# Substitutions in a minibinder against Corynebacterium 8-oxo-dGTP diphosphatase

Target, 8-oxo-dGTP diphosphatase from Corynebacterium: MSNPIRVVGAVFHDGNRFLACRKKPGKPLEGHWEFPGGKIEPGESPEQALAREIREELNLTARVGNKLTTTTYEYDFATIELTTFYCTLISGELRLSDHDATKWVTPAEAMELTWAPADIPAVEKLTPNRKVGSSSLFFDKI

Starting minibinder, 64 residues: MKEKIVEYIKAHLRYYRKEGSPDPYLRVQIDMFNMRAEMPELKKFSDEEWDEIFTRAKAEVDAE

Structure prediction before any mutation:
């Protein structure tokens, strides 16, 4: 079993809404929605890595706040350990480099998106009354 | 055109602030990003021009 890849992700929120970003073409998991973030690099704390990734991917400076959760997901190609943190904007003007769409989603809207599998447990924490996957089709079939 | 965009951003920034958003400036930037993706006439502005539009709009609302 290989060592997990340690990844961080940002939760910007407003009430029960939170920010989702869609991976652009040419990126792994293109077309999937995720929390913006990336790998922790040698010598970084998780919070430092997240602040750096937010600057790189969104062109924003953010305050990294409390941890939401740390979860592990096993893909065929790697095991991902994702730690998500609540964030707020300090400064900056949005410019996307790794994503081609963004959306402020309610819990109901989040269920309509196709999420990166590694991100789903964090999405479920933000949507406590939604216990089955991120697919809205599951809920709408009744 | 820039003047109309600045006024649009200001109106939405005021709205989100009145609603108590913790990140009103981020909210309006997301709104505009989505609008820019949908409207060809907005794609003619450079990233730097958008930065100027946003910073001007924010500064004007902050001064109110």

All structures and binding outcomes described here were computed, and none was measured experimentally.

## R27L

When R27L was introduced into the starting design, predicted binding weakened. R27, in binder helix 2, had formed a salt bridge with target D14 and rested against target W104, despite the nearby positive charge of target R17. The variant could not be placed reliably on the target, plausibly because leucine cannot pair with D14. The starting design remained the current lead.

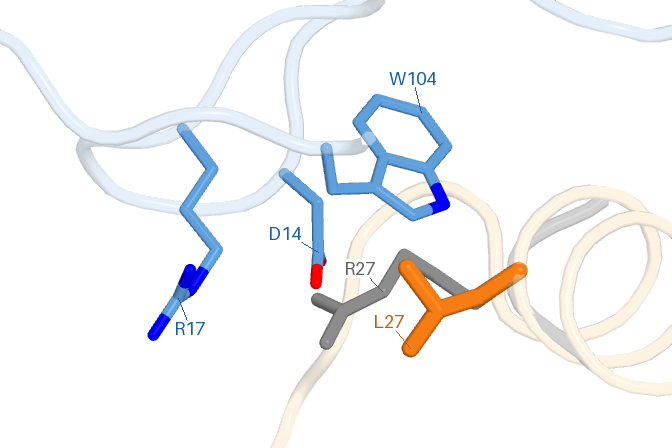
R27L beside target D14, R17 and W104, with the old side chain in gray, the new one in orange and target residues in blue. In every panel, a dashed line is a polar contact in that particular model; the text goes by what most predictions agree on, which may be fewer bonds.

## P22H and I30L

Predicted binding under P22H and I30L was impaired. Binder loop residue P22 had touched target D14, while I30 in helix 2 had nestled against target L19, T102 and W104. No dependable binding geometry emerged, and the loss could not be assigned to either substitution. Neither was kept.

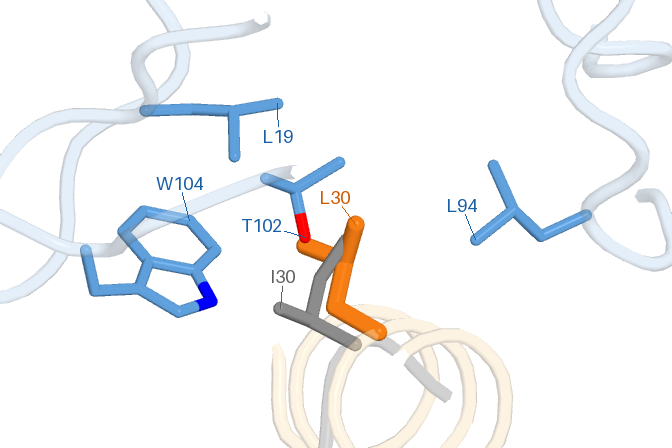
I30L with target L19, L94, T102 and W104.

## P22Y

The modelled interaction of the P22Y variant kept roughly the strength of the current lead. Tyrosine lay against target H13, and a hydrogen bond from its backbone to target D14 replaced the proline's packing there. Binder T55 lost contact with target E93. These exchanges apparently balanced, and proline was retained.

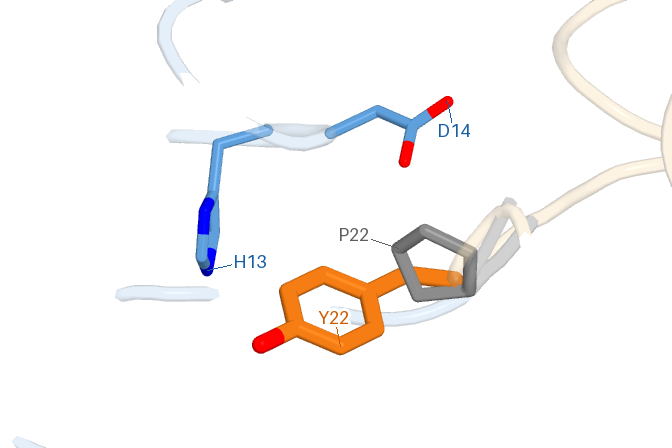
P22Y with target H13 and D14.

## D51N

Introducing D51N brought a decline in predicted binding. D51, in binder helix 4, had made a salt bridge with target R95. The variant's placement was uncertain, but asparagine is close to aspartate in size, which pointed to the missing charge as the cause. Aspartate stayed.

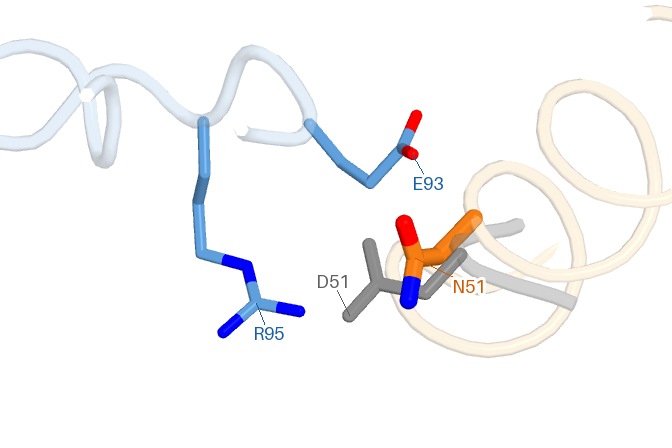
D51N with target E93 and R95.

## Y25P

For Y25P, the predicted outcome was a large loss of affinity. Y25, in binder helix 2, had lain against target L89 and E93 and hydrogen-bonded to the latter. Proline lacks both the aromatic ring and the hydroxyl and restricts the backbone, any of which could explain why no convincing complex was obtained. The variant was dropped.

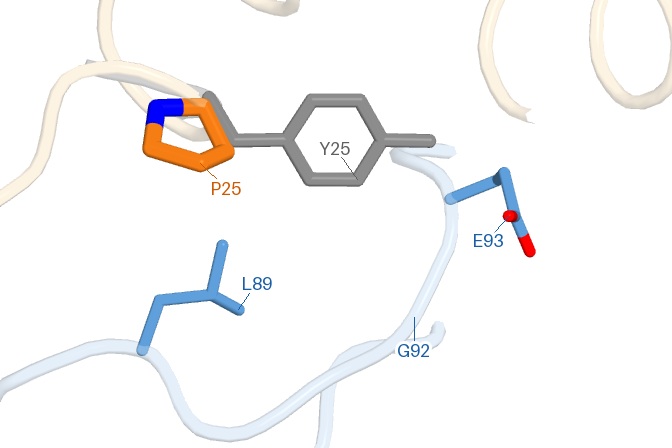
Y25P with target L89, G92 and E93.

## H12E and R27D

The variant with H12E and R27D, modelled against the target, showed a large loss in affinity. H12, in binder helix 1, had made no consistent target contact, whereas R27 had paired with target D14. Charge reversal at position 27 was therefore the likelier cause, though this pair alone could not establish it and gave no reliable complex. Both were discarded.

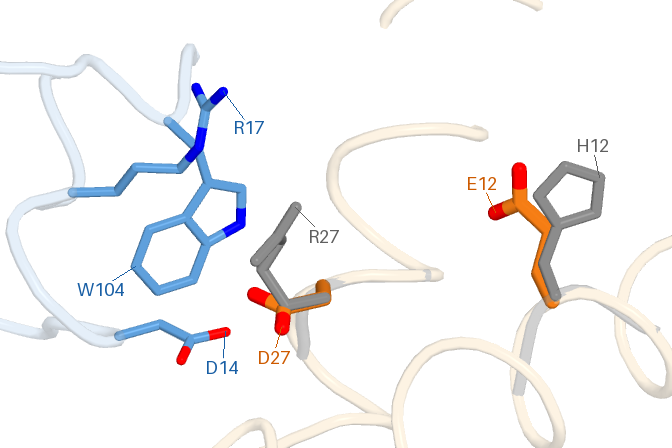
R27D and H12E, superimposed on the earlier design's pose, with target D14, R17 and W104.

## N34Y

When N34Y was introduced, predicted binding weakened sharply. N34, in binder helix 2, had only grazed target T102, so lost contacts did not explain the result. A bulky ring may not have fitted there, but the variant's orientation was too uncertain to tell. Asparagine was retained.

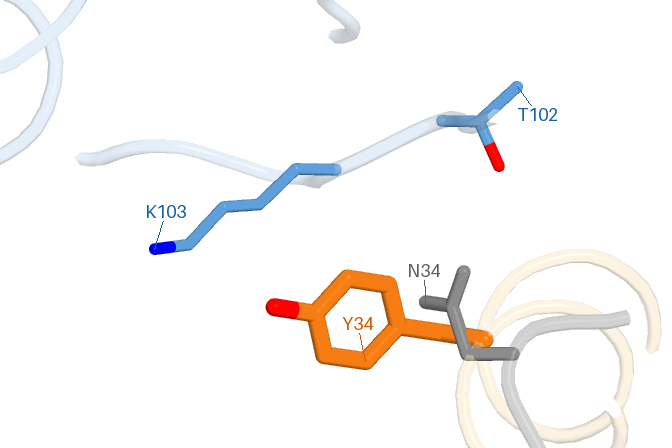
N34Y with target T102 and K103.

## I30R

Predicted binding under I30R was severely impaired. Isoleucine had occupied the largely nonpolar patch formed by target L19, T102 and W104. Arginine would bring a long, charged side chain to that patch, probably at a high cost in lost hydration. The variant found no well-defined position and was not kept.

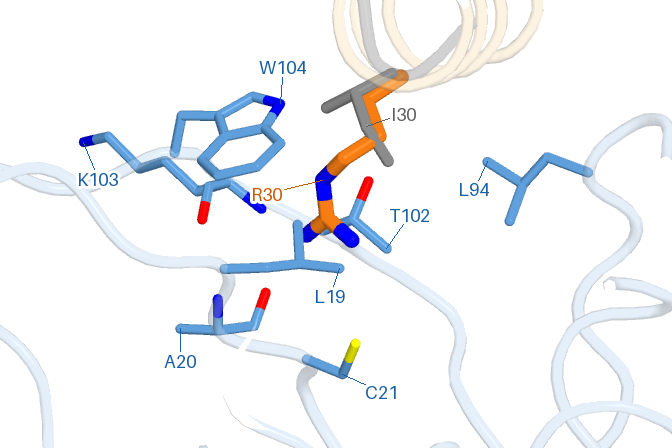
I30R, superimposed on the earlier design's pose, with target residues including L19, L94, T102 and W104.

## I30W

The modelled interaction of the I30W variant lost much strength against the current lead. Its contacts could not be assigned with confidence. Tryptophan is hydrophobic but far larger than isoleucine, suggesting that the space beside target L19 and W104 selected for shape as well as nonpolar character. Isoleucine stayed.

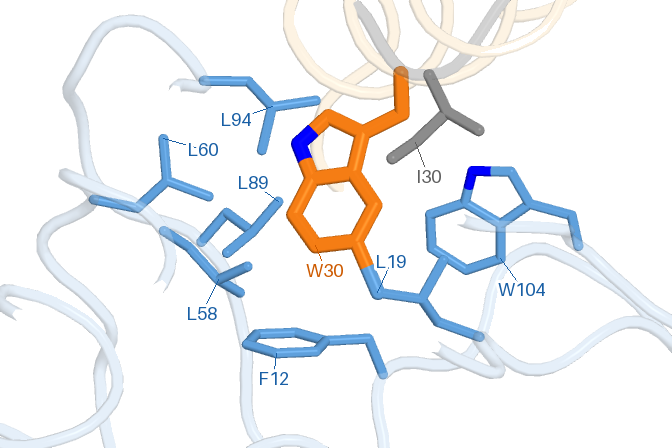
I30W with target residues including F12, L19, L89 and W104.

## R27D

Introducing R27D alone brought a steep decline in predicted binding. The complex was poorly defined, but aspartate would replace the salt bridge to target D14 with repulsion. That would fit a heavier penalty than neutral leucine had incurred, and H12E was evidently not needed for a large loss. Arginine was retained.

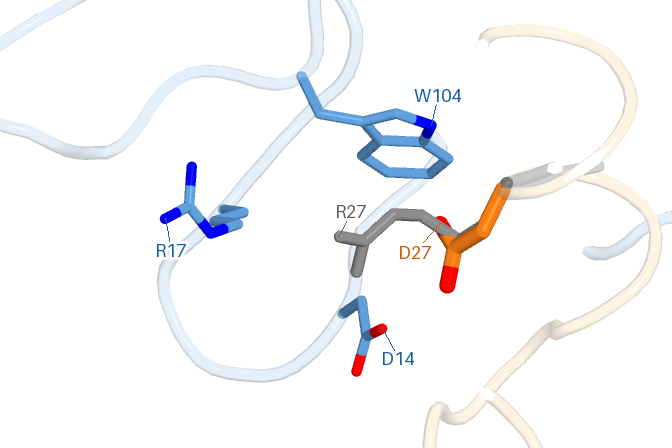
R27D, superimposed on the earlier design's pose, with target D14, R17 and W104.

## D23S

For D23S, the predicted outcome was a large gain of affinity. In the binder loop, D23 had touched target T88 and L89 and hydrogen-bonded to the L89 backbone. Serine kept only the hydrogen bond, and binder D47 lost its packing against target R95, so the contacts did not explain the gain. Removing a charge from a partly nonpolar setting may have helped. This variant became the current lead.

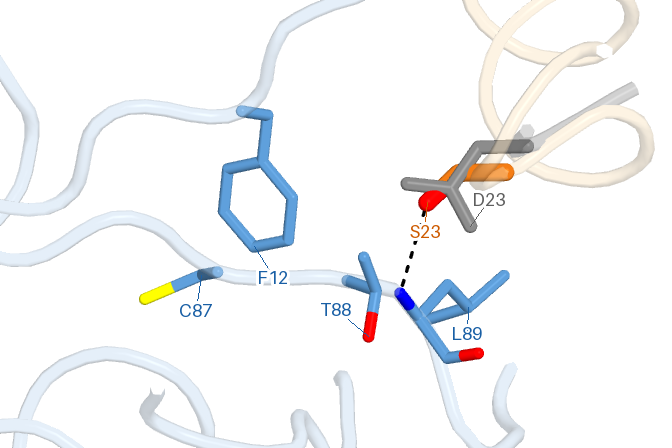
D23S with target F12, C87, T88 and L89.

## Y25Q and L26F

The variant with Y25Q and L26F showed a large loss in computed affinity. In binder helix 2, F26 kept the leucine's contacts with target F12, L89 and W104 and also reached target L60, but Q25 made no lasting contact. Hydrogen bonds from binder S23 and Q29 to the target backbone at L89 and L94, respectively, disappeared. Extra packing apparently failed to offset these losses, although neither substitution could be singled out. Both were dropped.

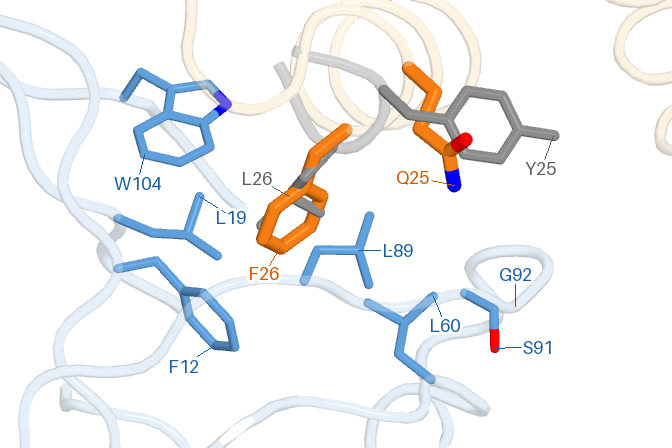
L26F and Y25Q with target residues including F12, L60, L89 and W104.

## T55H

When T55H was introduced, predicted binding weakened greatly. In binder helix 4, histidine preserved the threonine's contact with target E93 and added a hydrogen bond to it. However, binder Y25 lost its own bond to E93 and its contact with target L89, binder S23 lost its bond to the target backbone, and binder D51 came near the like-charged E93. The new bond seemingly came at the expense of a more useful network. Threonine stayed.

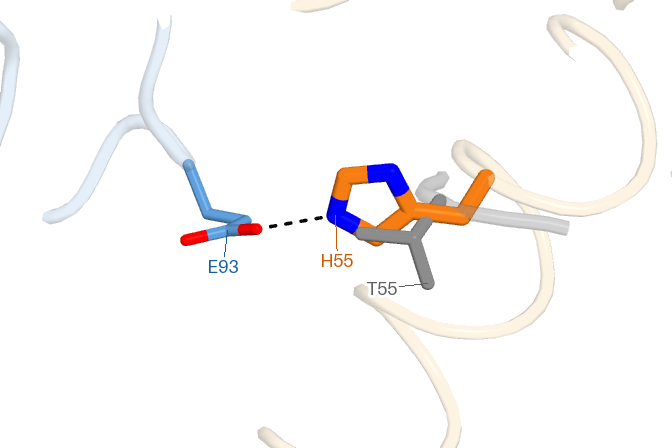
T55H with target E93.

## S21V and F33S

Predicted binding under S21V and F33S was strongly impaired. Binder loop residue S21 had hydrogen-bonded to target D14, and F33 in helix 2 had covered target L96, D100 and A101. Losing the hydroxyl, the aromatic ring or both could have been responsible. The variant had no trustworthy placement and was set aside.

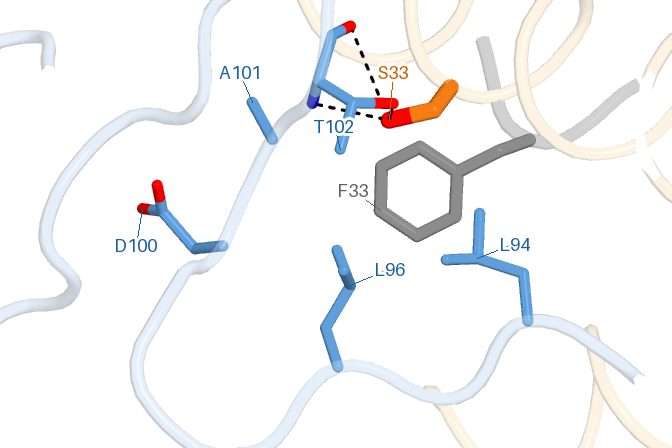
F33S with target L94, L96, D100, A101 and T102.

## D51A

The modelled interaction of the D51A variant lost strength against the current lead. Alanine touched target E93 but could not form the salt bridge to target R95. Binder D47 also lost its bridge to R95, and binder T55 its contact with E93. Together with D51N, this suggested that negative charge mattered at position 51, and aspartate was retained.

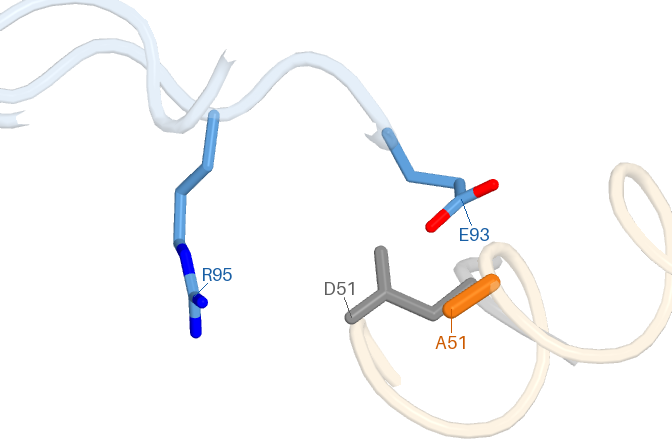
D51A with target E93 and R95.

## Y25R and I30K

Introducing Y25R and I30K brought a steep decline in predicted binding. The pair removed the ring beside target L89 and E93 and put a charge where isoleucine had met target L19 and W104. No reliable complex resulted. The loss resembled that of I30R, but the two effects were not separated, and neither substitution was kept.

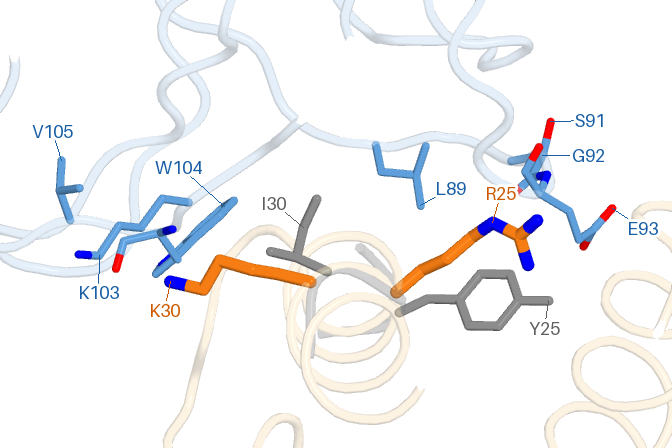
Y25R and I30K, superimposed on the earlier design's pose, with target residues including L89, E93 and W104.

## S23M and F54K

For S23M with F54K, the predicted outcome was a large gain of affinity. Methionine gave up the serine's hydrogen bond to the target L89 backbone and instead settled against target F12, H13 and T88. In binder helix 4, F54 had scarcely reached target E93, whereas lysine formed a salt bridge with it, perhaps also easing the approach of binder D51 to that like charge. Either substitution or both could have driven the gain. The variant became the current lead.

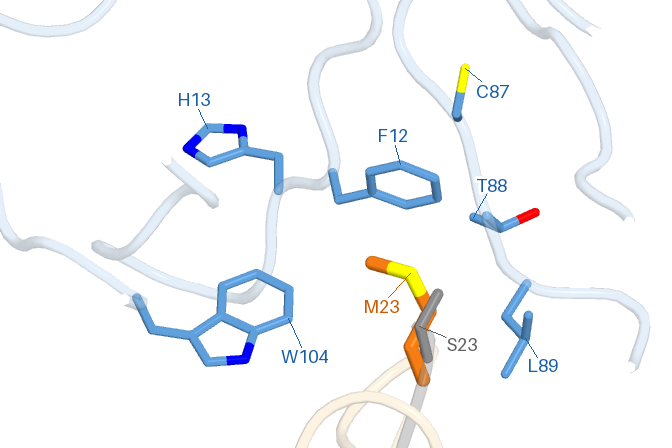
S23M with target residues including F12, H13, T88 and L89.

## K54Y

The K54Y variant, modelled against the target, showed a large loss in affinity. Tyrosine touched target E93 without a salt bridge, and binder Y25 lost both its hydrogen bond and its packing with E93. Binder F33 shifted from target L94 toward D100 and A101. With binder M23 unchanged, the result suggested that lysine contributed in its own right, and it was retained.

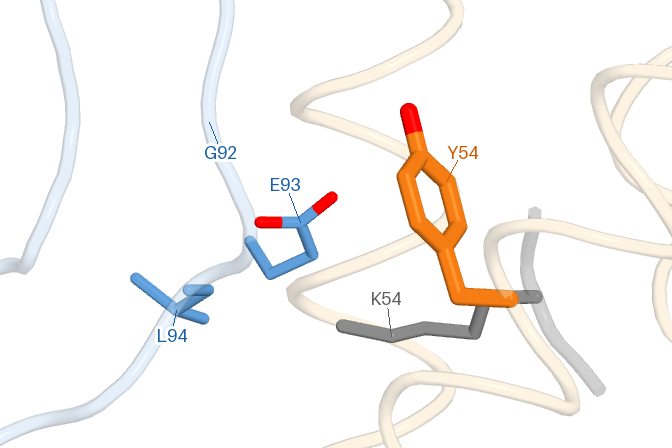
K54Y with target G92, E93 and L94.

## Final design: D23M and F54K

The best design overall differed from the start by D23M and F54K. It was predicted to bind far better, with a confidently modelled interface.

Final sequence: MKEKIVEYIKAHLRYYRKEGSPMPYLRVQIDMFNMRAEMPELKKFSDEEWDEIKTRAKAEVDAE

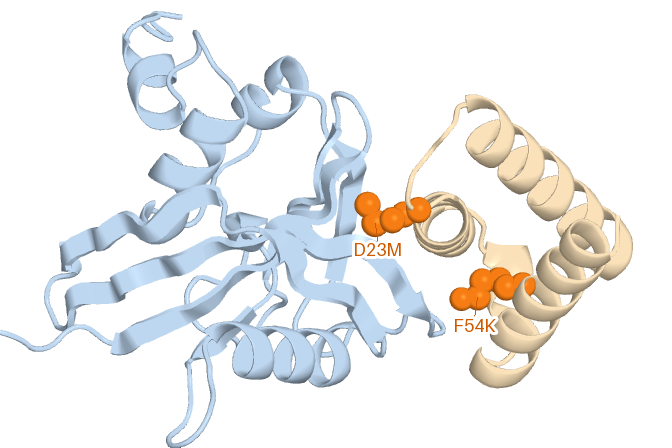
The final complex, with the target in pale blue, the binder in pale orange and the side chains changed by D23M and F54K as orange spheres.

The predictions favored a closely fitted hydrophobic face on binder helix 2. L26 met target F12, L89 and W104, I30 met target L19, T102 and W104, and F33 met target L94, L96 and T102. Of these, only position 30 was varied alone, and it favored a medium-sized nonpolar side chain. In the preceding loop, position 23 favored an uncharged residue, with methionine in the best design, while position 22 tolerated tyrosine.

Around this face, the predictions favored complementary charges: binder R27 opposite target D14, binder K54 opposite target E93, and binder D51, alongside D47, opposite target R95. Hydrogen bonds from binder Y25 to target E93, from binder S21 to target D14, and from binder Q29 and N34 to the target backbone completed the interface.

The predictions disfavored charge or bulk at binder position 30, large rings at 34, 54 and 55, proline at 25, and removal of the charges at 27 and 51. They also argued against adding a local contact at the cost of neighboring hydrogen bonds.